The target was an acyltransferase from Bacteroidota, possibly a single domain of the protein.

Target sequence: MSRFTSIINKLRIKKQDYSVRYYSALTYLFARIYGIKLGKNVMFFKFTTFFMQEGSRIEIGDNVQFRSGVVTNLFGLNHRCVISTHRPGAHIKIGKGSGMSGSTIGCATSIELGENVMVGANTVITDFDWHSMDPYDRNGGEILSRPVKIEDRVWIGANCLVLKGVTIGENTVVGAGSVVSSSLPANMICAGNPCKPIKPLKTTYGA

Starting minibinder sequence: MLSREEALRIARRVILEEFPFIVRGDPERLERELRVERVISEFPDLYIVVVRFDGRRYHFGFHRDPEGELSLAQAAFPSR

Folding the sequences together gives this model.
Amino acid sequence: MSRFTSIINKLRIKKQDYSVRYYSALTYLFARIYGIKLGKNVMFFKFTTFFMQEGSRIEIGDNVQFRSGVVTNLFGLNHRCVISTHRPGAHIKIGKGSGMSGSTIGCATSIELGENVMVGANTVITDFDWHSMDPYDRNGGEILSRPVKIEDRVWIGANCLVLKGVTIGENTVVGAGSVVSSSLPANMICAGNPCKPIKPLKTTYGA
Amino acid sequence: MLSREEALRIARRVILEEFPFIVRGDPERLERELRVERVISEFPDLYIVVVRFDGRRYHFGFHRDPEGELSLAQAAFPSR
Repeated sequence: MSRFTSIINKLRIKKQDYSVRYYSALTYLFARIYGIKLGKNVMFFKFTTFFMQEGSRIEIGDNVQFRSGVVTNLFGLNHRCVISTHRPGAHIKIGKGSGMSGSTIGCATSIELGENVMVGANTVITDFDWHSMDPYDRNGGEILSRPVKIEDRVWIGANCLVLKGVTIGENTVVGAGSVVSSSLPANMICAGNPCKPIKPLKTTYGA
Repeated sequence: MLSREEALRIARRVILEEFPFIVRGDPERLERELRVERVISEFPDLYIVVVRFDGRRYHFGFHRDPEGELSLAQAAFPSR
């Protein structure tokens, strides 16, 4: 390895460190002004947009990572991460060690991600219908919401949709491109539209 | 540096594009009645623009990229 290559790599690492520190500092400032609870060592690769309704709560645990730049995830991102609350009393909680890449959370009641949850690129998690199901009253009718819970160590693949009222059991893997409209058991590989359990997850722990 | 005129223009655009529910189907009212209450520039590239419309205050965090383009980074909607 040439001395020039080593110097260039050190400069790239330093530039990346400053970039993450820069976006994180700005995001911590916004969070402090508007009361978003950020844990320690939350890292923002480019901006994550927080849209916060008054009277709602957003809580992010320690060591959570948000990857929002087009080149911050080699899978490819269509947009930055967006974390939004849409009603007073809405609560988003993301447990420690979890991560998102260009993903959206839209919350009207409650969305909870456990610890070490991975949310793949361009995935949407939402707990409400956004509009009324009544075709004659789309904007004024009852808009249904039901809590969503993603338990510990779940991995949701890229381009998934997780809908209201869903609980995804711990350790489960959701295949890319899935539509999760019903709760999924723990320790499974699941996929499809509608998303269904396919087979048990093999782990080295249970060998 | 973000002028009051620039702040008004980008806030109007963002409301129409990202938060159209604020205007409730009357975008011309937005043009007449949207007011910039304050521009907060604590960092060189981040601007918090506080606007008032229809008796409510909206807070937008804008980021200016190296090419000089402003984009929405953050939003908060206090009730007053």

All structures and binding outcomes described here were predicted by computation, and none was measured.

The first design, F43R/Q74N/A76R, was expected to enhance affinity greatly over the starting sequence. In the binder's fourth strand, Q74 had touched target F30 and hydrogen-bonded to the backbone of T48 and F50. The shorter N74 nestled against target F30, Y34 and F50 and hydrogen-bonded to Y34 instead. Nearby, R76 kept the alanine's contact with target Y34 and extended to M52, while R43, in a loop, added target L26 to the existing contact with L29. Arginine's long aliphatic stem can cover such nonpolar residues while leaving its charge exposed. Elsewhere, binder E42 gained a salt bridge to target R32 and binder G61 a backbone hydrogen bond to target Y34, although binder F21 left target F51. No substitution could be credited alone, and all three were carried forward in the best design so far, the incumbent.

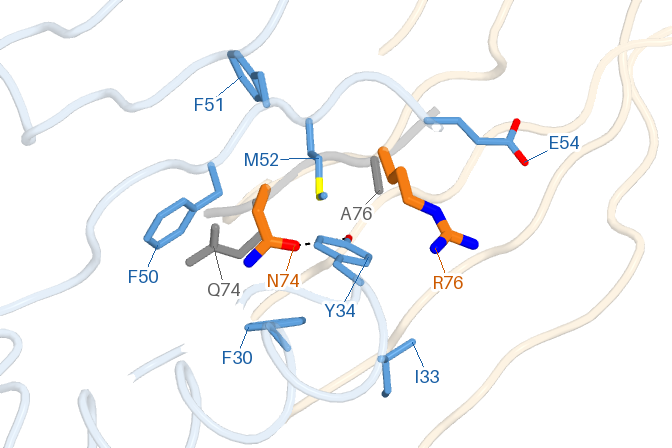
Q74N and A76R near target F30, Y34, F50 and M52, with old side chains in gray, new ones in orange and target residues in blue. These views use one predicted model apiece and draw its polar contacts as dashes; the description keeps to bonds found in a majority of the models.

F19Y/L72M/A75E was expected to reduce affinity sharply. In the incumbent, loop residue F19 and fourth-strand residues L72 and A75 all lay against target F51, and A75 paired its backbone with target F50 and M52. The variant could not be placed reliably on the target. A carboxylate beside the F51 ring may have been costly, but its effect was inseparable from those of the other substitutions.

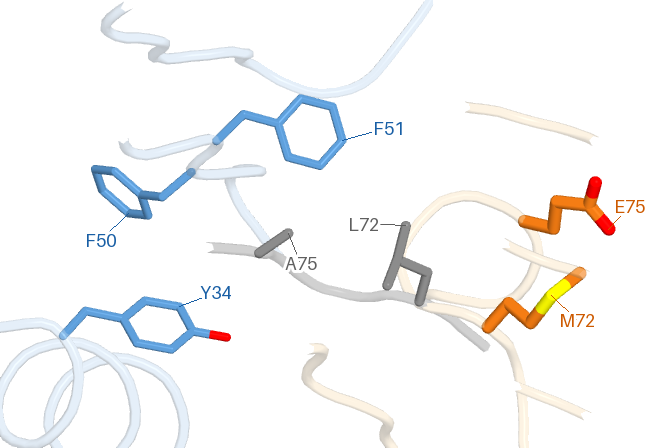
A75E and L72M laid onto the earlier design's pose, with target Y34, F50 and F51.

Lower affinity was predicted for the single substitution F77Y. F77, in the fourth strand, rested on target F51 and formed backbone hydrogen bonds with M52 and E54. Tyrosine preserved these interactions, added packing with target M52 and Q53, and hydrogen-bonded to the backbone of T85. The richer contacts did not explain the decline, though the new bond may not have repaid the cost of removing water from the hydroxyl.

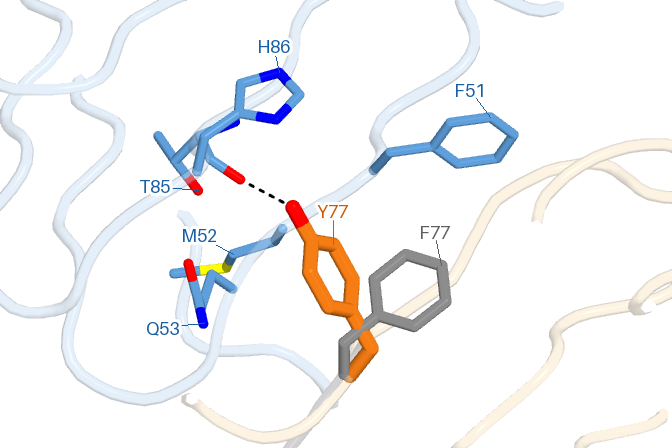
F77Y with target F51, M52, Q53 and T85.

With R76N, affinity was expected to fall steeply. The arginine had stretched from the fourth strand across target Y34 and M52, whereas the asparagine variant gave no dependable binding geometry. Lost reach was probably only part of the cause, since the starting design had formed an interface with alanine here. A short polar amide may have suited this nonpolar patch, or the strand at this point, particularly poorly.

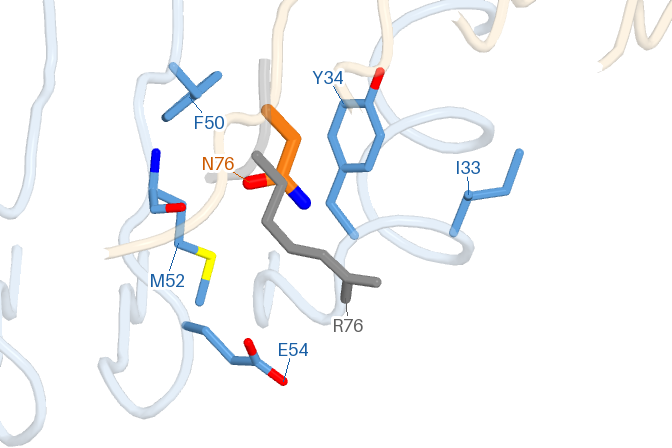
R76N with target I33, Y34, F50, M52 and E54.

The design L46I/H63Q/A75P was expected to reduce affinity greatly. L46, in the second strand, had contacted the target helix at L26, L29 and F30, and H63, in the third, had hydrogen-bonded to target Y22 and touched F47. The variant's placement was too uncertain to assign new contacts. Proline lacks an amide hydrogen and plausibly broke the backbone pairing of binder position 75 with target F50 and M52, although the other substitutions could also have contributed.

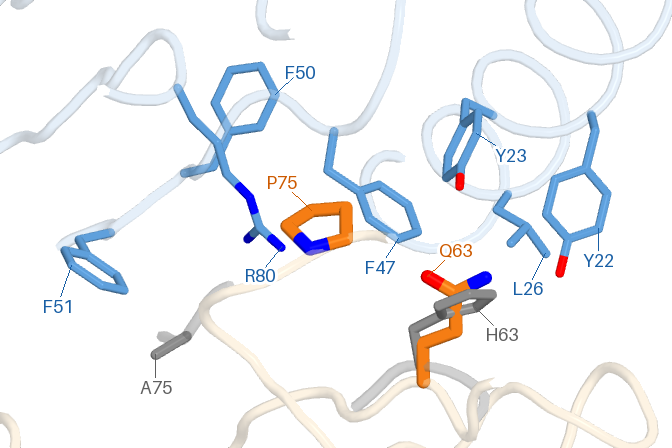
A75P and H63Q superimposed on the earlier design's pose, with target Y22, F47, F50 and F51.

F60E brought a large predicted loss of affinity. This third-strand phenylalanine had only grazed target Y34, yet no convincing complex emerged with glutamate. So marginal a contact could hardly account for the result. More likely, the ring helped to support the binder's own fold, a role that a charged side chain would fill badly.

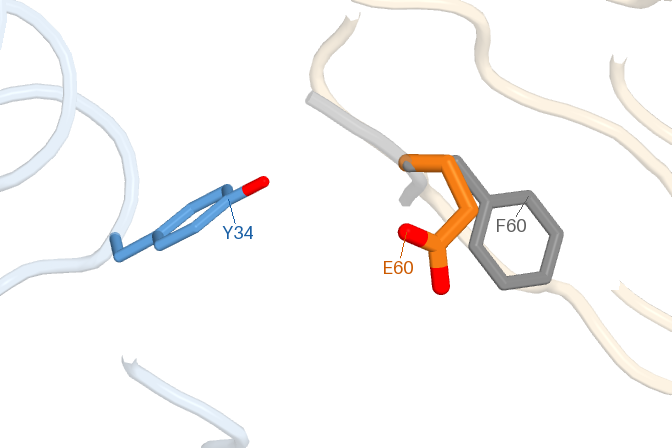
F60E laid onto the earlier design's pose beside target Y34.

Together, D45I/L46Q/F62H were expected to reduce affinity substantially. In the binder loop, I45 touched target Y22 and L26 but could not make the aspartate's hydrogen bond to Y22. Q46 bonded to the backbone of target L26 and still lay against that residue, but gave up the leucine's contacts with L29 and F30. In the third strand, F62 had skimmed target F30, and H62 found no persistent partner. The rest of the interface shifted too, with binder E42 trading its salt bridge to target R32 for contact with L29. Poorer nonpolar coverage of the target helix was a reasonable explanation, though no single substitution was isolated.

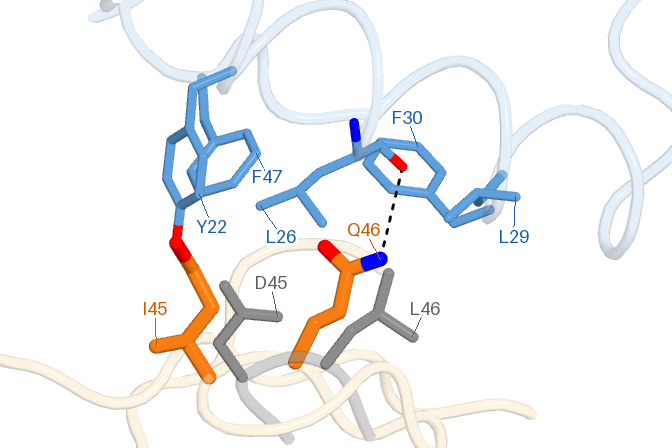
L46Q and D45I with target Y22, L26, L29 and F30.

I40V, in the first strand, was also expected to reduce affinity greatly. Isoleucine had just reached target I33, and valine, one carbon smaller, made no lasting contact. Binder D45 stopped packing against target Y22, while binder H63 gained contact with target L26. These small changes did not explain the size of the loss, which may have reflected altered packing within the binder.

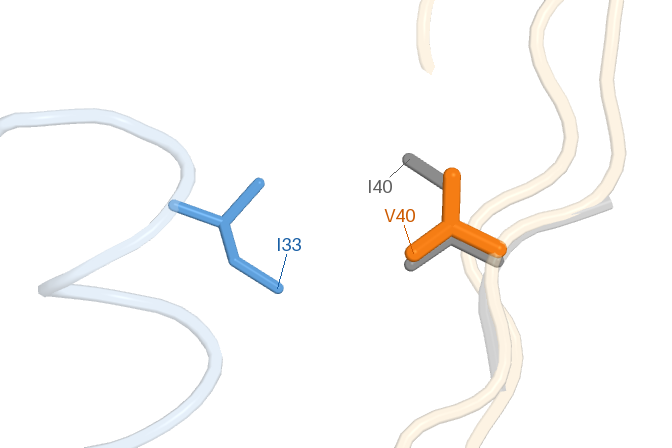
I40V beside target I33.

For D45H/S71D/N74I, the prediction was much weaker binding. D45 had hydrogen-bonded to target Y22, S71 in the fourth strand had brushed target R80, and N74 had sat among target F30, Y34 and F50. The variant had no trustworthy bound arrangement, so there was no evidence that D71 paired with target R80. Isoleucine could not reproduce the asparagine's side-chain hydrogen bond to target Y34, one possible cause among several.

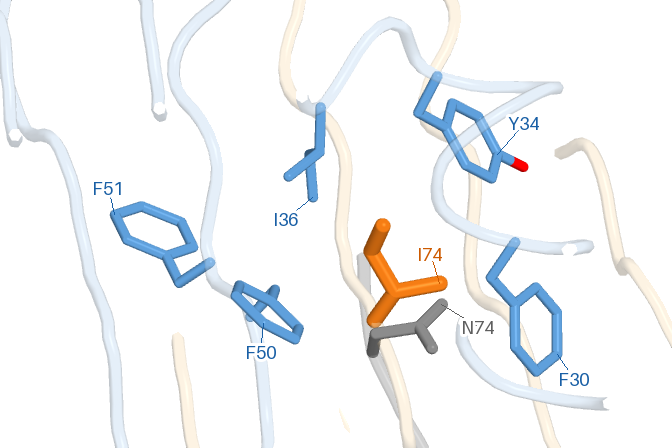
N74I with target F30, Y34, I36, F50 and F51.

F19L was expected to leave affinity essentially unchanged and was not retained. Leucine met target F51 as phenylalanine had, suggesting that this loop position did not require an aromatic ring. The salt bridge between binder E42 and target R32 disappeared without an evident penalty, which argued against a major role for that pair.

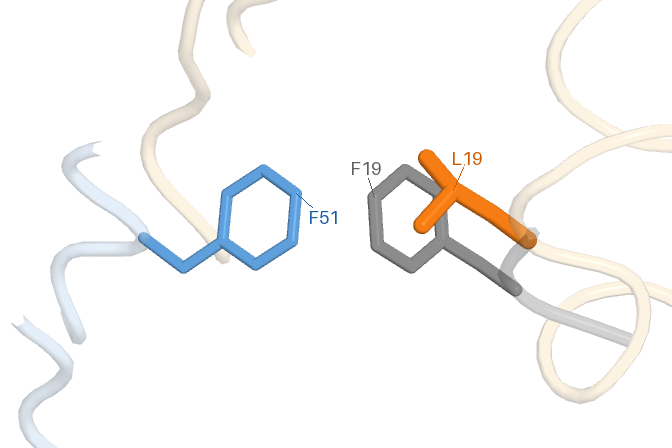
F19L beside target F51.

A severe reduction in affinity was expected from G61Q. The third-strand glycine had hydrogen-bonded through its backbone to target Y34, and the glutamine variant could not be positioned with any certainty. The absence of a side chain probably allowed the tyrosine to approach the binder's sheet, in a space that glutamine would crowd.

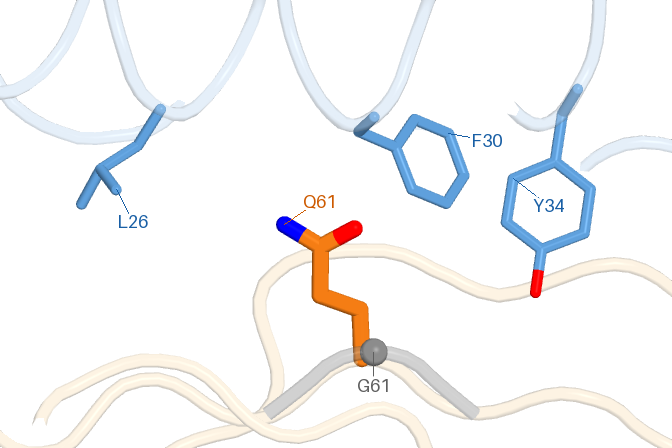
G61Q with target L26, F30 and Y34.

Further along the same strand, H63L was expected to reduce affinity markedly. Histidine had contacted target Y22 and F47 and hydrogen-bonded to Y22. Leucine kept target F47 and picked up L26 and F30, but lost Y22 altogether. Additional nonpolar contact apparently could not replace the polar interaction with the tyrosine.

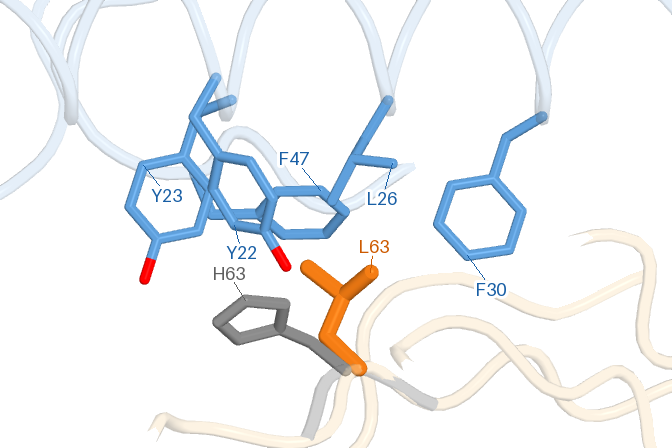
H63L with target Y22, L26, F30 and F47.

L46M was expected to enhance affinity, and it joined F43R/Q74N/A76R in a new incumbent. Methionine lay against target L26, L29 and F30, just as leucine had, so the identity of its partners did not explain the gain. Its flexible, unbranched chain may have fitted the helix surface more closely. That reading was compatible with the poor predictions for branched isoleucine and polar glutamine here, although both had been accompanied by other substitutions.

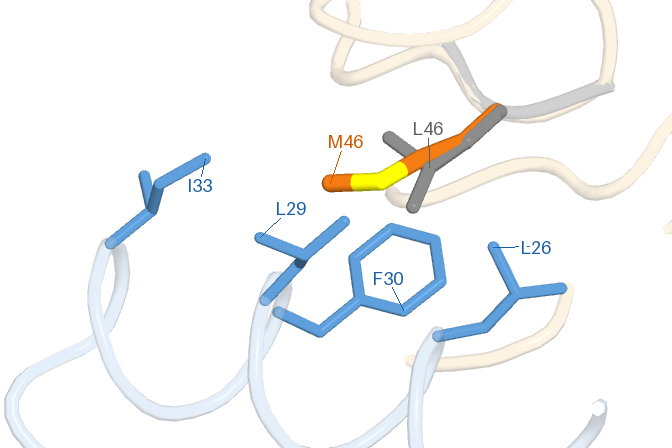
L46M with target L26, L29, F30 and I33.

The fourth-strand design A75W/R76K/F77K was predicted to bind far more weakly than this incumbent. Backbone pairing with target F50, M52 and E54 survived, and W75 touched target F51 as alanine had. K76 retained the arginine's packing with target Y34 and M52 and its hydrogen bond to the Y34 backbone, and also reached E54. K77, however, contacted target Q53 in place of F51, and binder L72 lost its hold on F51 as well. Uncovering that aromatic ring may have driven the loss, as might the bulk of tryptophan. Backbone pairing alone appeared insufficient.

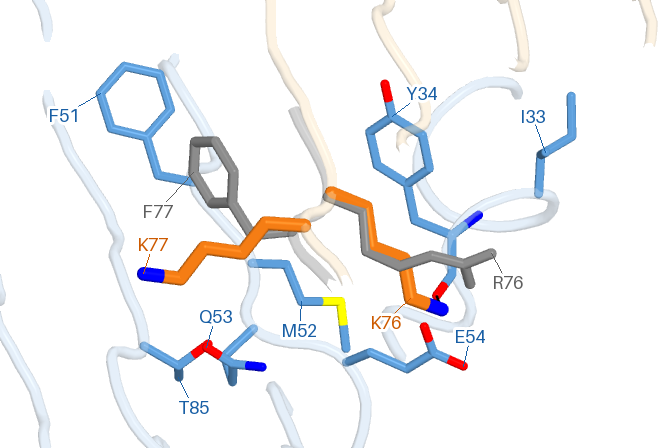
F77K and R76K with target Y34, F51, M52, Q53 and E54.

Enhanced affinity was expected for A73V, which was added to the incumbent. Alanine at this fourth-strand position had touched target F30 and F47. Valine kept only F47 of that pair but restored a backbone hydrogen bond to target T49 seen in the starting design. Because β-branched residues favor extended conformations, valine may have steadied the strand in a geometry suited to that bond.

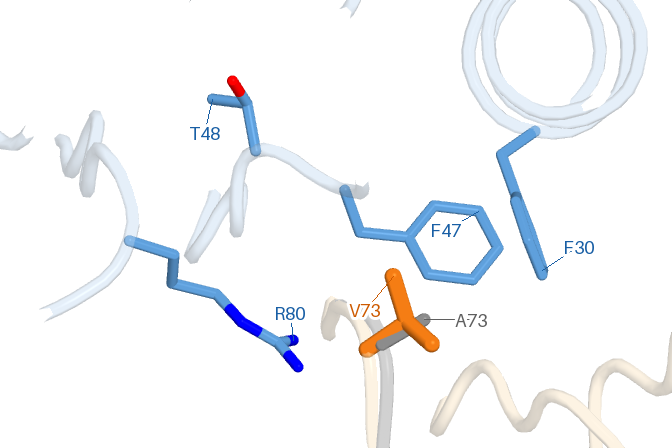
A73V with target F30, F47, T48 and R80.

F19L/E42I/D45E, all in binder loops, was expected to reduce affinity and was not adopted. I42 exchanged the salt bridge to target R32 for nonpolar contacts with L29, F30 and I33, while binder I40 and R43 lost target I33 and L29, respectively. E45 stayed against target Y22 without the aspartate's hydrogen bond, and L19 no longer held steadily to target F51. Since F19L and loss of the salt bridge had been tolerated earlier, the missing bond to Y22 or the displaced neighbors seemed likelier causes, though neither was isolated.

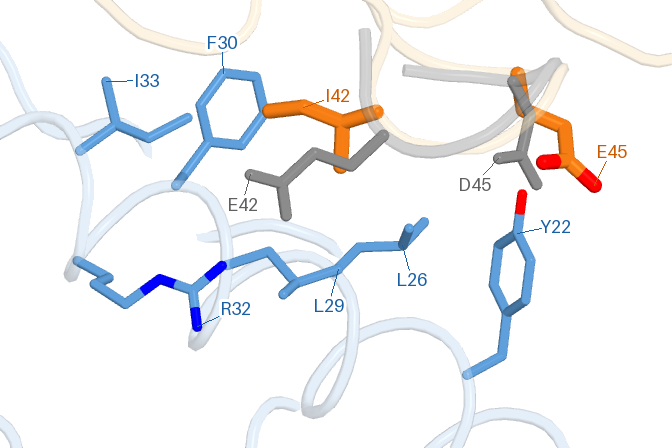
E42I and D45E with target Y22, L29, F30, R32 and I33.

The best design overall was F43R/L46M/A73V/Q74N/A76R. Its interface was predicted with confidence, and it was expected to bind far more strongly than the starting minibinder.

Final sequence: MLSREEALRIARRVILEEFPFIVRGDPERLERELRVERVISERPDMYIVVVRFDGRRYHFGFHRDPEGELSLVNARFPSR

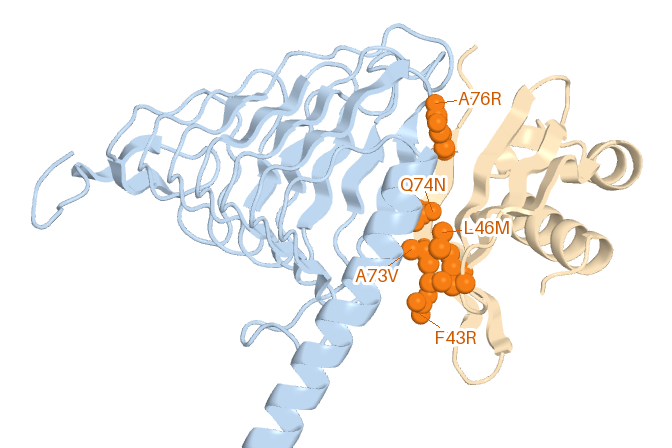
The whole final complex, with the target in pale blue, the binder in pale orange and side chains that differ from the start as orange spheres.

Overall, the predictions favored a binder that paired a strand with the target's own and covered the neighboring helix. Binder A75 and F77 supplied the backbone pairing with target F50, M52 and E54, and V73 extended the bonding to T49. Target F51 was best surrounded by nonpolar side chains at binder positions 19, 72, 75 and 77, with phenylalanine preferred to tyrosine at 77. Around target Y34, the favored binder residues were glycine at 61, a compact hydrogen-bonding asparagine at 74 and a long arginine at 76. The nonpolar helix face of target L26, L29, F30 and I33 suited a flexible methionine at binder position 46, supported by I40, R43 and I48, while target Y22 was best served by hydrogen bonds from binder D45 and H63.

The predictions disfavored shortening binder I40, placing a negative charge at 60, adding bulk at 61, making 63 nonpolar or putting a short amide at 76. Designs with proline, glutamate or tryptophan at 75, glutamine at 46 or lysine at 77 also fared poorly, although those substitutions were seen only in combinations.